The target was a DUF600 family protein from Lachnospiraceae.

Target sequence: MDEILFQSIFDELQEGLPEVWKKIVFYASYTEDSYGMKYYVDLGDGEYRDCYSIGNVTNIQLMRLFMNIDKCIAHVRVNLEKEIRWNVMTMIVDSSGSFRTEFDYSDKNEDFISYEKEWKCFYLK

Starting nanobody (VHH), numbered sequentially along the chain: QVQLVESGGGLVQAGGSLRLSCAASGLTFELASMGWFRQAPGKEREFVAAIDYDGRTKYADSVKGRFTISRDNSKNTQYLQMNSLKPEDTAVYYCAAALGIFTRYGSLYQYWGQGTQVTVSS

Folding the sequences together gives this model.
Amino acid sequence: MDEILFQSIFDELQEGLPEVWKKIVFYASYTEDSYGMKYYVDLGDGEYRDCYSIGNVTNIQLMRLFMNIDKCIAHVRVNLEKEIRWNVMTMIVDSSGSFRTEFDYSDKNEDFISYEKEWKCFYLK
Amino acid sequence: QVQLVESGGGLVQAGGSLRLSCAASGLTFELASMGWFRQAPGKEREFVAAIDYDGRTKYADSVKGRFTISRDNSKNTQYLQMNSLKPEDTAVYYCAAALGIFTRYGSLYQYWGQGTQVTVSS
Repeated sequence: MDEILFQSIFDELQEGLPEVWKKIVFYASYTEDSYGMKYYVDLGDGEYRDCYSIGNVTNIQLMRLFMNIDKCIAHVRVNLEKEIRWNVMTMIVDSSGSFRTEFDYSDKNEDFISYEKEWKCFYLK
Repeated sequence: QVQLVESGGGLVQAGGSLRLSCAASGLTFELASMGWFRQAPGKEREFVAAIDYDGRTKYADSVKGRFTISRDNSKNTQYLQMNSLKPEDTAVYYCAAALGIFTRYGSLYQYWGQGTQVTVSS
């Protein structure tokens, strides 16, 4: 079940990727005060670039991509039992197609800006 | 170039109603999260309401049950229906739009209107 969701997310992300990339880190947050998502791409040089900064797709294309991902995630997430209903999902994919997904269930995510700063420090190394 | 233009503000007696409109241009409106914020003299701008592309809504506790946000994608316009108005609702009301996020946090909104004055007399 989770594999179908993760494959659906990756299928959408591929629409926003340049032809050559090494690693993606995708972020989806669904908290009481906000929801949002973003991805970062290492093109092979060890530097992560914000999806809006790569320039290979328009902001409109990114908005549609995130809308499609939201439709996949929100439906699945709302049906989760409360104890396993995550607040943040991080999906890491390399160019070989290997991926892993990590979840944060903590309600300490009170401020999207502060959380994203810590998340970047942890995941974008 | 994105423009957000508010209208429908004015003077109203307490207990009355107003409907604010925000017309958007230069924006793919159906994909954006839209919001309303307000600022009273001498106070910080505060969140009022937001609506996402799918019609999900959030409201400040102070307006819940009295205000209703809505959107009409065919007209590229969002609305704020304000009922049971109180003197405390007196403020400049701002339309805002955000890409890639649905949030009550004003600092995350990328586009802003110039504001429309709402004055509620006792």

All structures and all shifts in binding described here were computed, and none was checked by experiment.

The first mutant, G100->L in the nanobody's CDR3, left predicted affinity about the same. The glycine had only grazed target G36, M37 and Y52, whereas leucine rested against target Y52 and M63. Hydrogen bonds to the target backbone also appeared from binder Y53 and Y105. The contacts do not explain why these additions brought no benefit, and the starting sequence remained the working design.

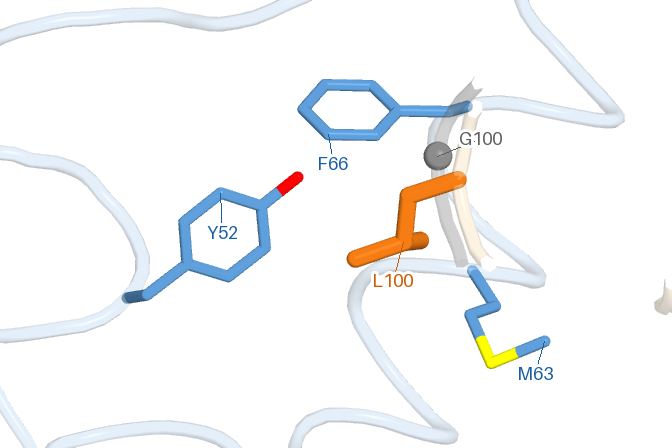
G100->L beside target Y52, M63 and F66, with the old side chain in gray, the new one in orange and target residues in blue. Only one of the repeated predictions is pictured each time, with dashes for its possible hydrogen bonds; the text goes by what most predictions agree on, which may be fewer bonds.

With E30->Y in CDR1, the modelled interaction was essentially unchanged. The glutamate's salt bridge to target R64 gave way to a hydrogen bond from tyrosine to the same arginine. One polar contact seems to have stood in for another, suggesting that the charge pairing mattered little. E30 was kept.

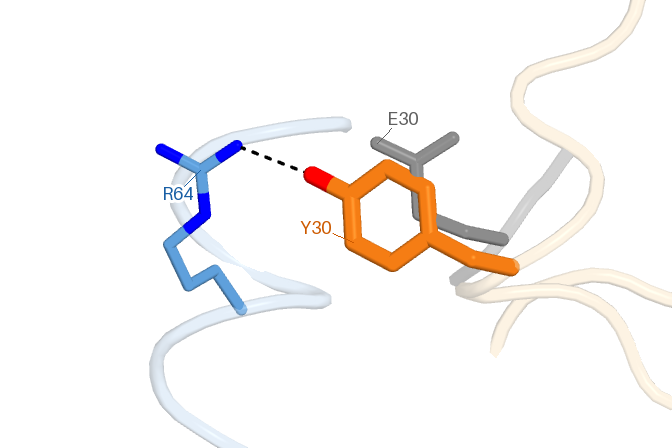
E30->Y with target R64.

I101->Y in CDR3 increased predicted affinity greatly. Tyrosine preserved the isoleucine's packing against target G36 and F112 and added a hydrogen bond to target E116. A ring tipped with a hydroxyl plausibly suits this spot, where a nonpolar surface lies next to a carboxylate.

The rest of the interface adjusted too, which may have contributed. Binder K58 moved its hydrogen bond from the backbone of target E32 to that of D33 and formed a salt bridge with target E110, while binder L99 settled against target Y52. Binder E30 lost its salt bridge, and binder R56 its hydrogen bond to target Y35. This mutant became the working design.

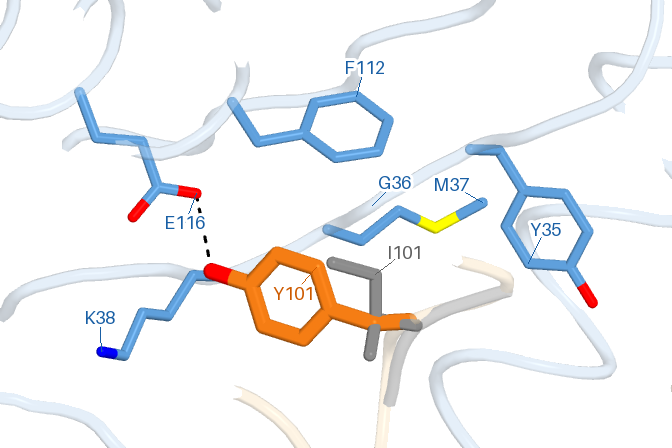
I101->Y among target Y35, G36, M37, K38, F112 and E116.

The modelled interaction became much weaker with L99->Y, also in CDR3. Tyrosine lay against the same target residues as leucine, Y52, N59 and M63, but the hydrogen bond from the backbone of position 99 to target Y52 disappeared. So did the one between binder K58 and the target D33 backbone. The bulky ring may have pushed the loop out of position, and it was not adopted.

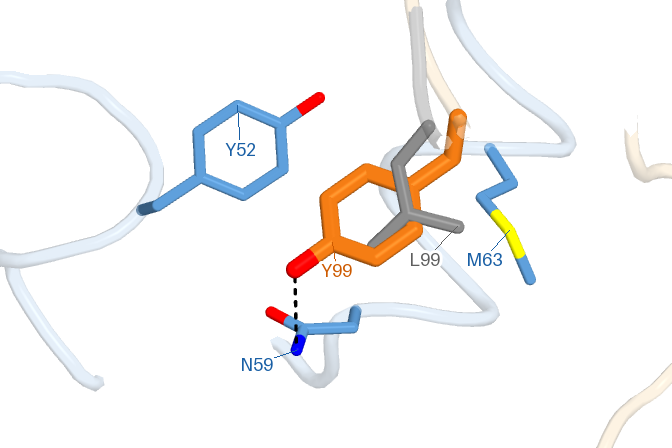
L99->Y next to target Y52, N59 and M63.

G100->Y lowered predicted affinity sharply. In the working design, this glycine made a main-chain hydrogen bond with the backbone of target M37, on a strand. With tyrosine there, the complex could not be modelled reliably, so there were no new contacts to interpret. A loop lying so close to the strand probably had little room for a ring.

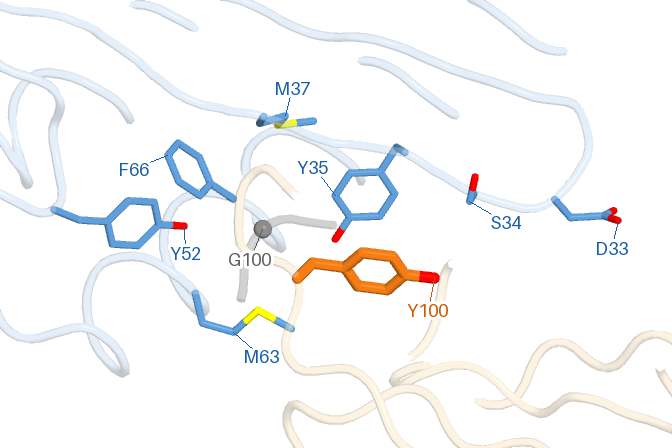
G100->Y with target D33, S34, Y35, M37, Y52, M63 and F66.

G100->L, now made in the design carrying Y101, weakened the modelled interaction greatly. Leucine retained the backbone bond to target M37 and touched target K38, Y52 and F66, so the contacts alone do not account for the drop. Since the same substitution had been neutral in the starting sequence, the loop may have become less tolerant of bulk once Y101 was in place. Glycine stayed.

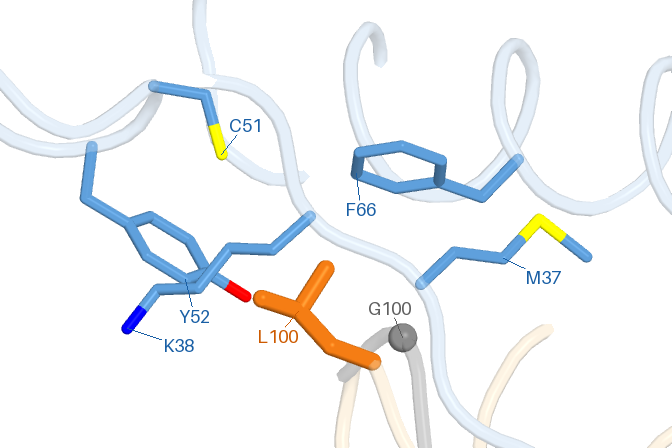
G100->L surrounded by target M37, K38, C51, Y52 and F66.

Predicted affinity increased with L99->G. Glycine gave up the leucine's packing against target Y52, N59 and M63 but held on to the backbone hydrogen bond with Y52. Further along CDR3, binder Q110 gained a hydrogen bond to target Y52, and binder Y111 came to rest on target M63. Removing the side chain probably let those residues move in, outweighing the loss of hydrogen bonds from binder D52 to target Y35 and from binder Y101 to target E116. The working design now carried I101->Y + L99->G.

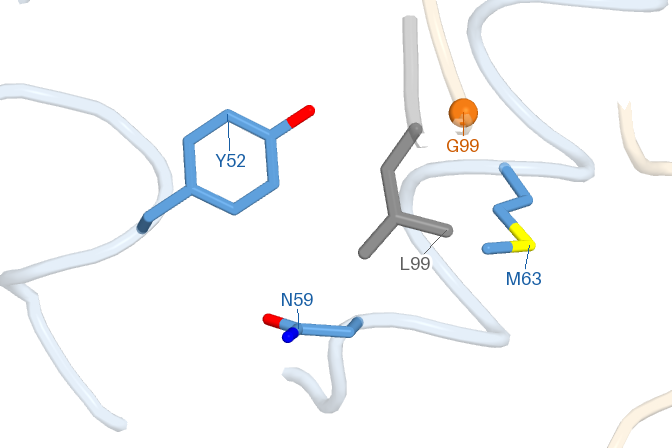
L99->G near target Y52, N59 and M63.

T103->K in CDR3 caused a large decrease in predicted affinity. The threonine had been hydrogen bonded to target E110 and in contact with target F112. Lysine might look like a natural partner for that glutamate, yet the mutant yielded no trustworthy binding arrangement. Its long side chain may not have fitted the space, and it was dropped.

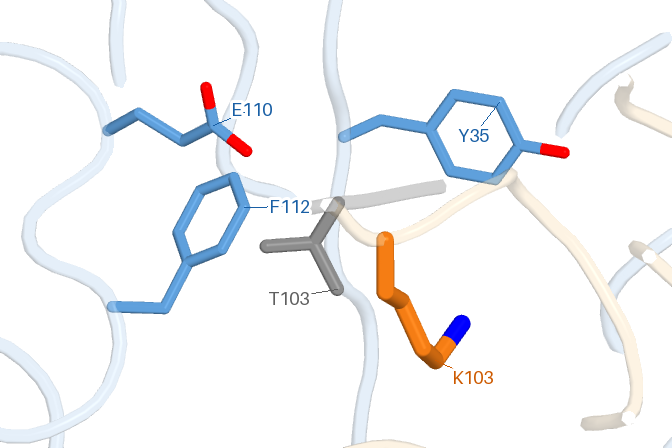
T103->K laid onto the working design's pose, with target Y35, E110 and F112.

Y111->F, at the end of CDR3, made the modelled interaction weaker. Phenylalanine still sat against target M63, but without a hydroxyl it could not make the tyrosine's hydrogen bond to target N59. As nothing else changed in the contacts, that bond was the likely reason for the difference. The binder kept Y111.

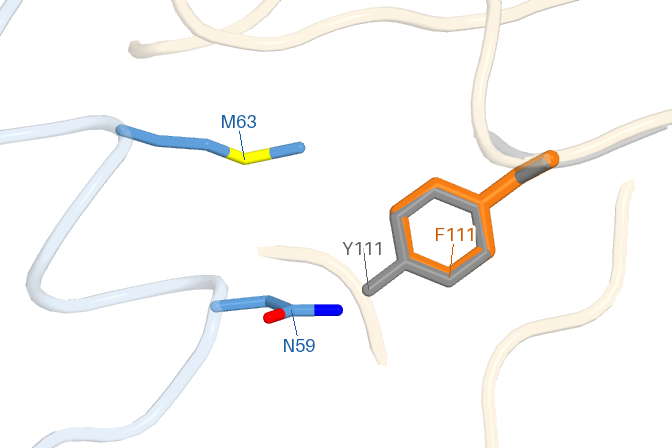
Y111->F beside target N59 and M63.

Predicted affinity fell steeply with T103->R. No dependable model of the complex emerged, so nothing could be said to replace the threonine's contacts with target E110 and F112. Arginine, like lysine, is long and positively charged, and these mutants alone could not separate the effect of size from that of charge. T103 remained.

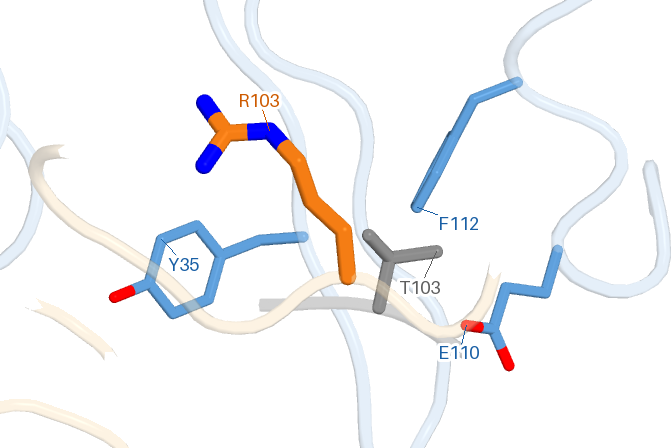
T103->R superimposed on the working design's pose, with target Y35, E110 and F112.

G99->D left the modelled interaction much weaker. In place of the glycine's backbone bond, aspartate made its own hydrogen bond to target Y52 and pressed against Y52 and M63. Binder Y101 regained its bond to target E116, but binder Q110 lost its bond to target Y52, L27 left target M63, and K58 let go of the target D33 backbone.

Together with the leucine and tyrosine results, this suggested that a side chain at 99 gets in the way of better contacts. Placing a carboxylate against a largely nonpolar patch probably added to the cost. Glycine was retained.

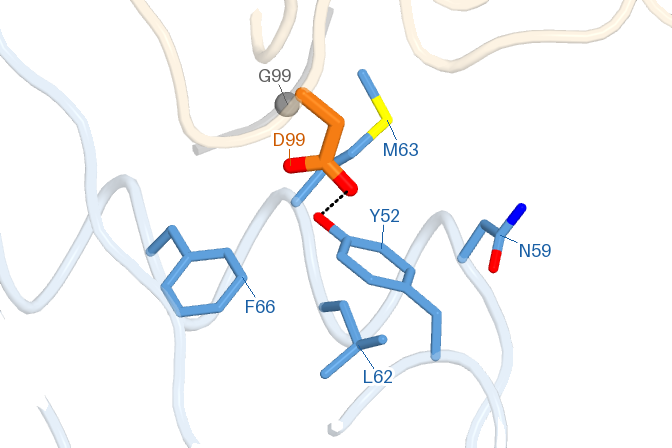
G99->D among target Y52, N59, L62, M63 and F66.

The modelled interaction grew stronger with Y105->F in CDR3. Tyrosine had hydrogen bonded to the backbone of target E110 and lain against target E110, D111 and I113. Phenylalanine lacked that bond and contacted target D111, F112 and I113 instead. Binder Y101 also recovered its hydrogen bond to target E116 and packed against it, although binder K58 lost its salt bridge to target E110 and its bond to the D33 backbone.

Without the hydroxyl, the ring may have been free to settle onto the hydrophobic F112 and I113. The substitution joined the working design.

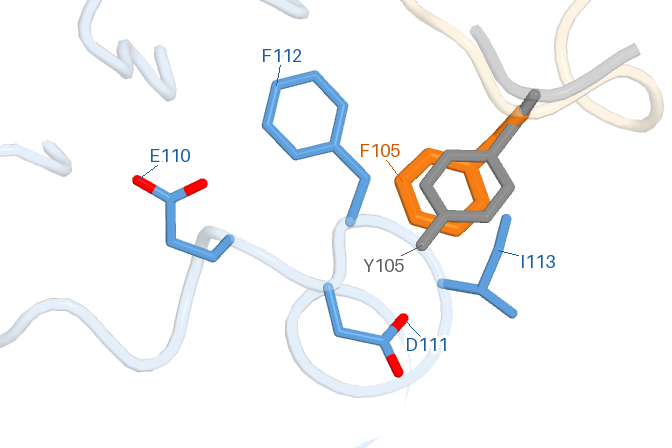
Y105->F with target E110, D111, F112 and I113.

Y53->M in CDR2 reduced predicted affinity by a wide margin. The tyrosine had stretched along a target helix, touching M67, D70 and K71 and hydrogen bonding to D70. Methionine reached only M67. Binder A32 also lost contact with target M63, and binder D54 replaced binder D52 as the like charge near target D70. A flexible, nonpolar chain apparently could not substitute for a broad ring with a hydrogen bond donor, so Y53 stayed.

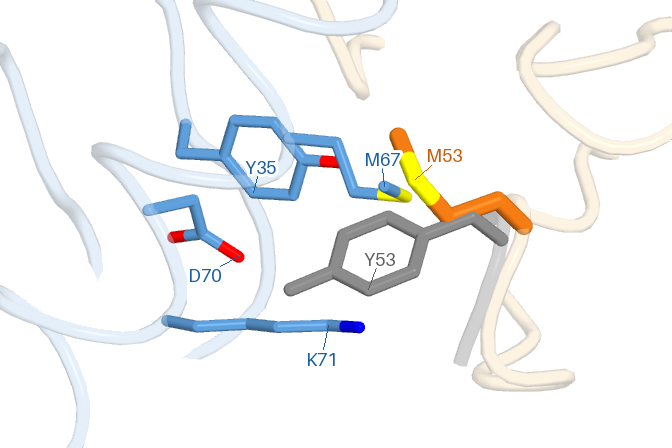
Y53->M alongside target Y35, M67, D70 and K71.

With L108->V in CDR3, the modelled interaction weakened greatly. Leucine had nestled against target F112 and I113, and the valine mutant could not be placed on the target with any certainty. Valine is shorter and branches closer to the backbone, and either feature could have spoiled the fit. It was set aside.

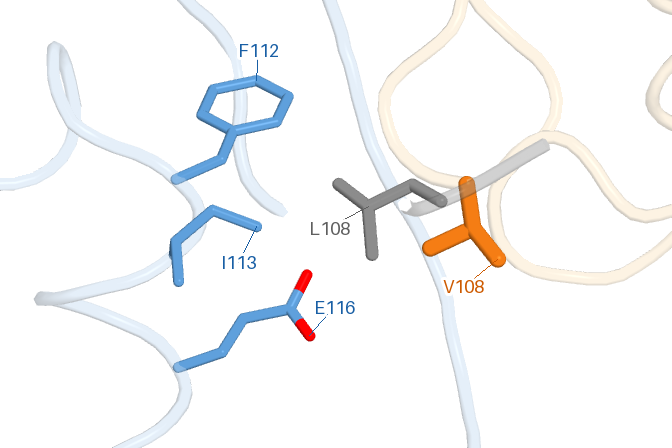
L108->V overlaid on the working design's pose, with target F112, I113 and E116.

L108->I brought a large drop in predicted affinity, again without a reliable bound structure. Isoleucine matches leucine in size and is similarly hydrophobic, but it shares valine's branching at the beta carbon. Shape therefore seemed the likelier explanation for both results, whether through the fit to target F112 and I113 or through the conformation of the loop. Leucine was kept.

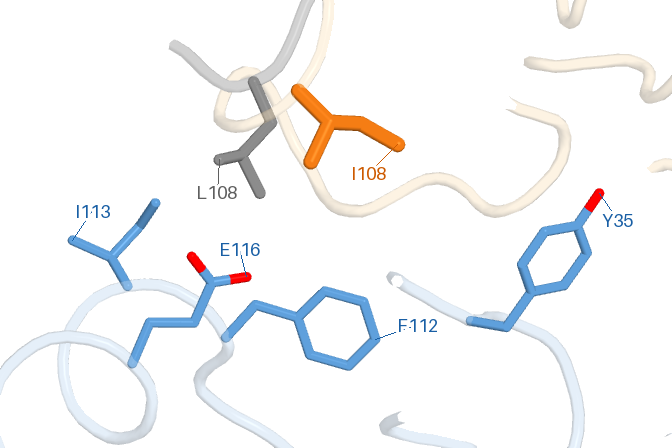
L108->I laid onto the working design's pose, with target Y35, F112, I113 and E116.

A32->D in CDR1 decreased predicted affinity. Alanine had sat against target M63, which aspartate hardly reached. Binder L27 picked up target I60 and binder Y101 picked up target F112, while binder K58 and F102 lost packing with target D33 and S34, respectively. A charged group was probably a poor neighbour for the methionine, and A32 remained.

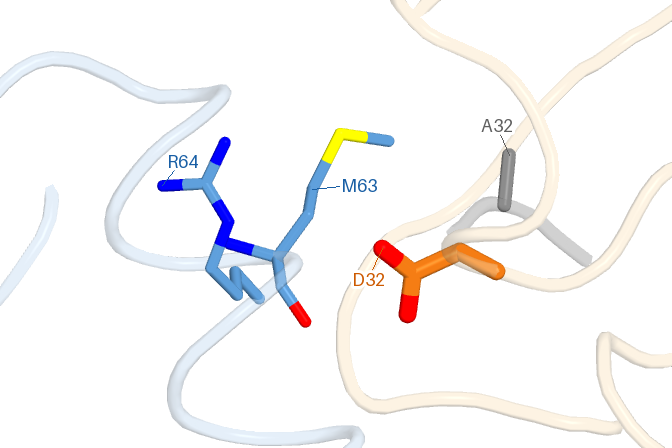
A32->D near target M63 and R64.

The modelled interaction was far weaker with T103->Y. In this working design the threonine touched target F112 but no longer bonded to E110, and the tyrosine mutant gave no credible complex. Because a neutral ring fared as poorly as lysine and arginine, excess size was the simplest explanation for all three. Threonine stayed.

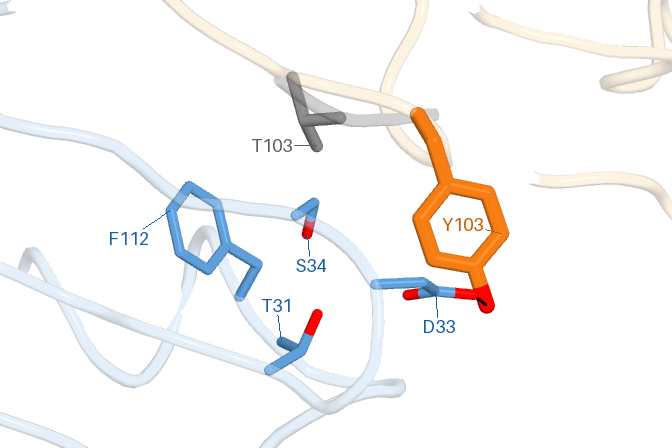
T103->Y with target T31, D33, S34 and F112.

S33->G in CDR1 decreased predicted affinity substantially. The serine had only brushed target Y35, and glycine made no consistent contact with the target. Binder D52 gained a hydrogen bond to Y35, but binder Y101 lost both its hydrogen bond and its packing with target E116. So slight a direct contact hardly explains the drop, and the serine may instead have helped hold the binding loops in shape. The substitution was not kept.

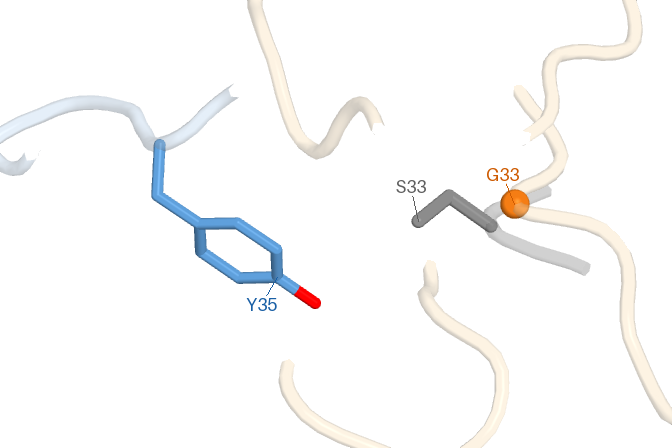
S33->G beside target Y35.

The best design overall was I101->Y + L99->G + Y105->F. Its predicted affinity was far higher than that of the starting nanobody, and its interface was modelled with confidence.

Final sequence: QVQLVESGGGLVQAGGSLRLSCAASGLTFELASMGWFRQAPGKEREFVAAIDYDGRTKYADSVKGRFTISRDNSKNTQYLQMNSLKPEDTAVYYCAAAGGYFTRFGSLYQYWGQGTQVTVSS

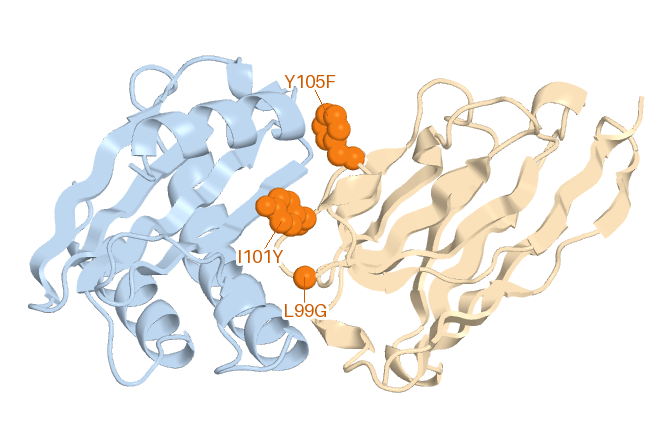
The whole final complex, with the target in pale blue, the binder in pale orange and the side chains that differ from the start as orange spheres.

The predictions favored a CDR3 lying close along the target strand, with binder G100 and F102 making backbone hydrogen bonds to target M37 and Y35. Glycine was preferred at 99 and, once Y101 was present, at 100. Around target F112 and I113, they favored compact threonine at binder position 103, phenylalanine at 105 and leucine specifically at 108. Tyrosine did best where its hydroxyl had a side-chain partner: binder Y101 with target E116, Y53 with target D70, and Y111 with target N59.

The target's helical patch around M63 and M67 was covered by nonpolar binder L27, L31 and A32, along with the rings of Y53 and Y111. Binder Q110 bonded to target Y52, and binder R56 and K58 formed salt bridges with target D70 and D33, though none of those three binder positions was varied.

The changes to avoid, by these predictions, were bulk at binder positions 99, 100 and 103, aspartate at 32 or 99 beside target M63, beta-branched residues at 108, loss of the tyrosine at 53 or its hydroxyl at 111, and glycine in place of S33.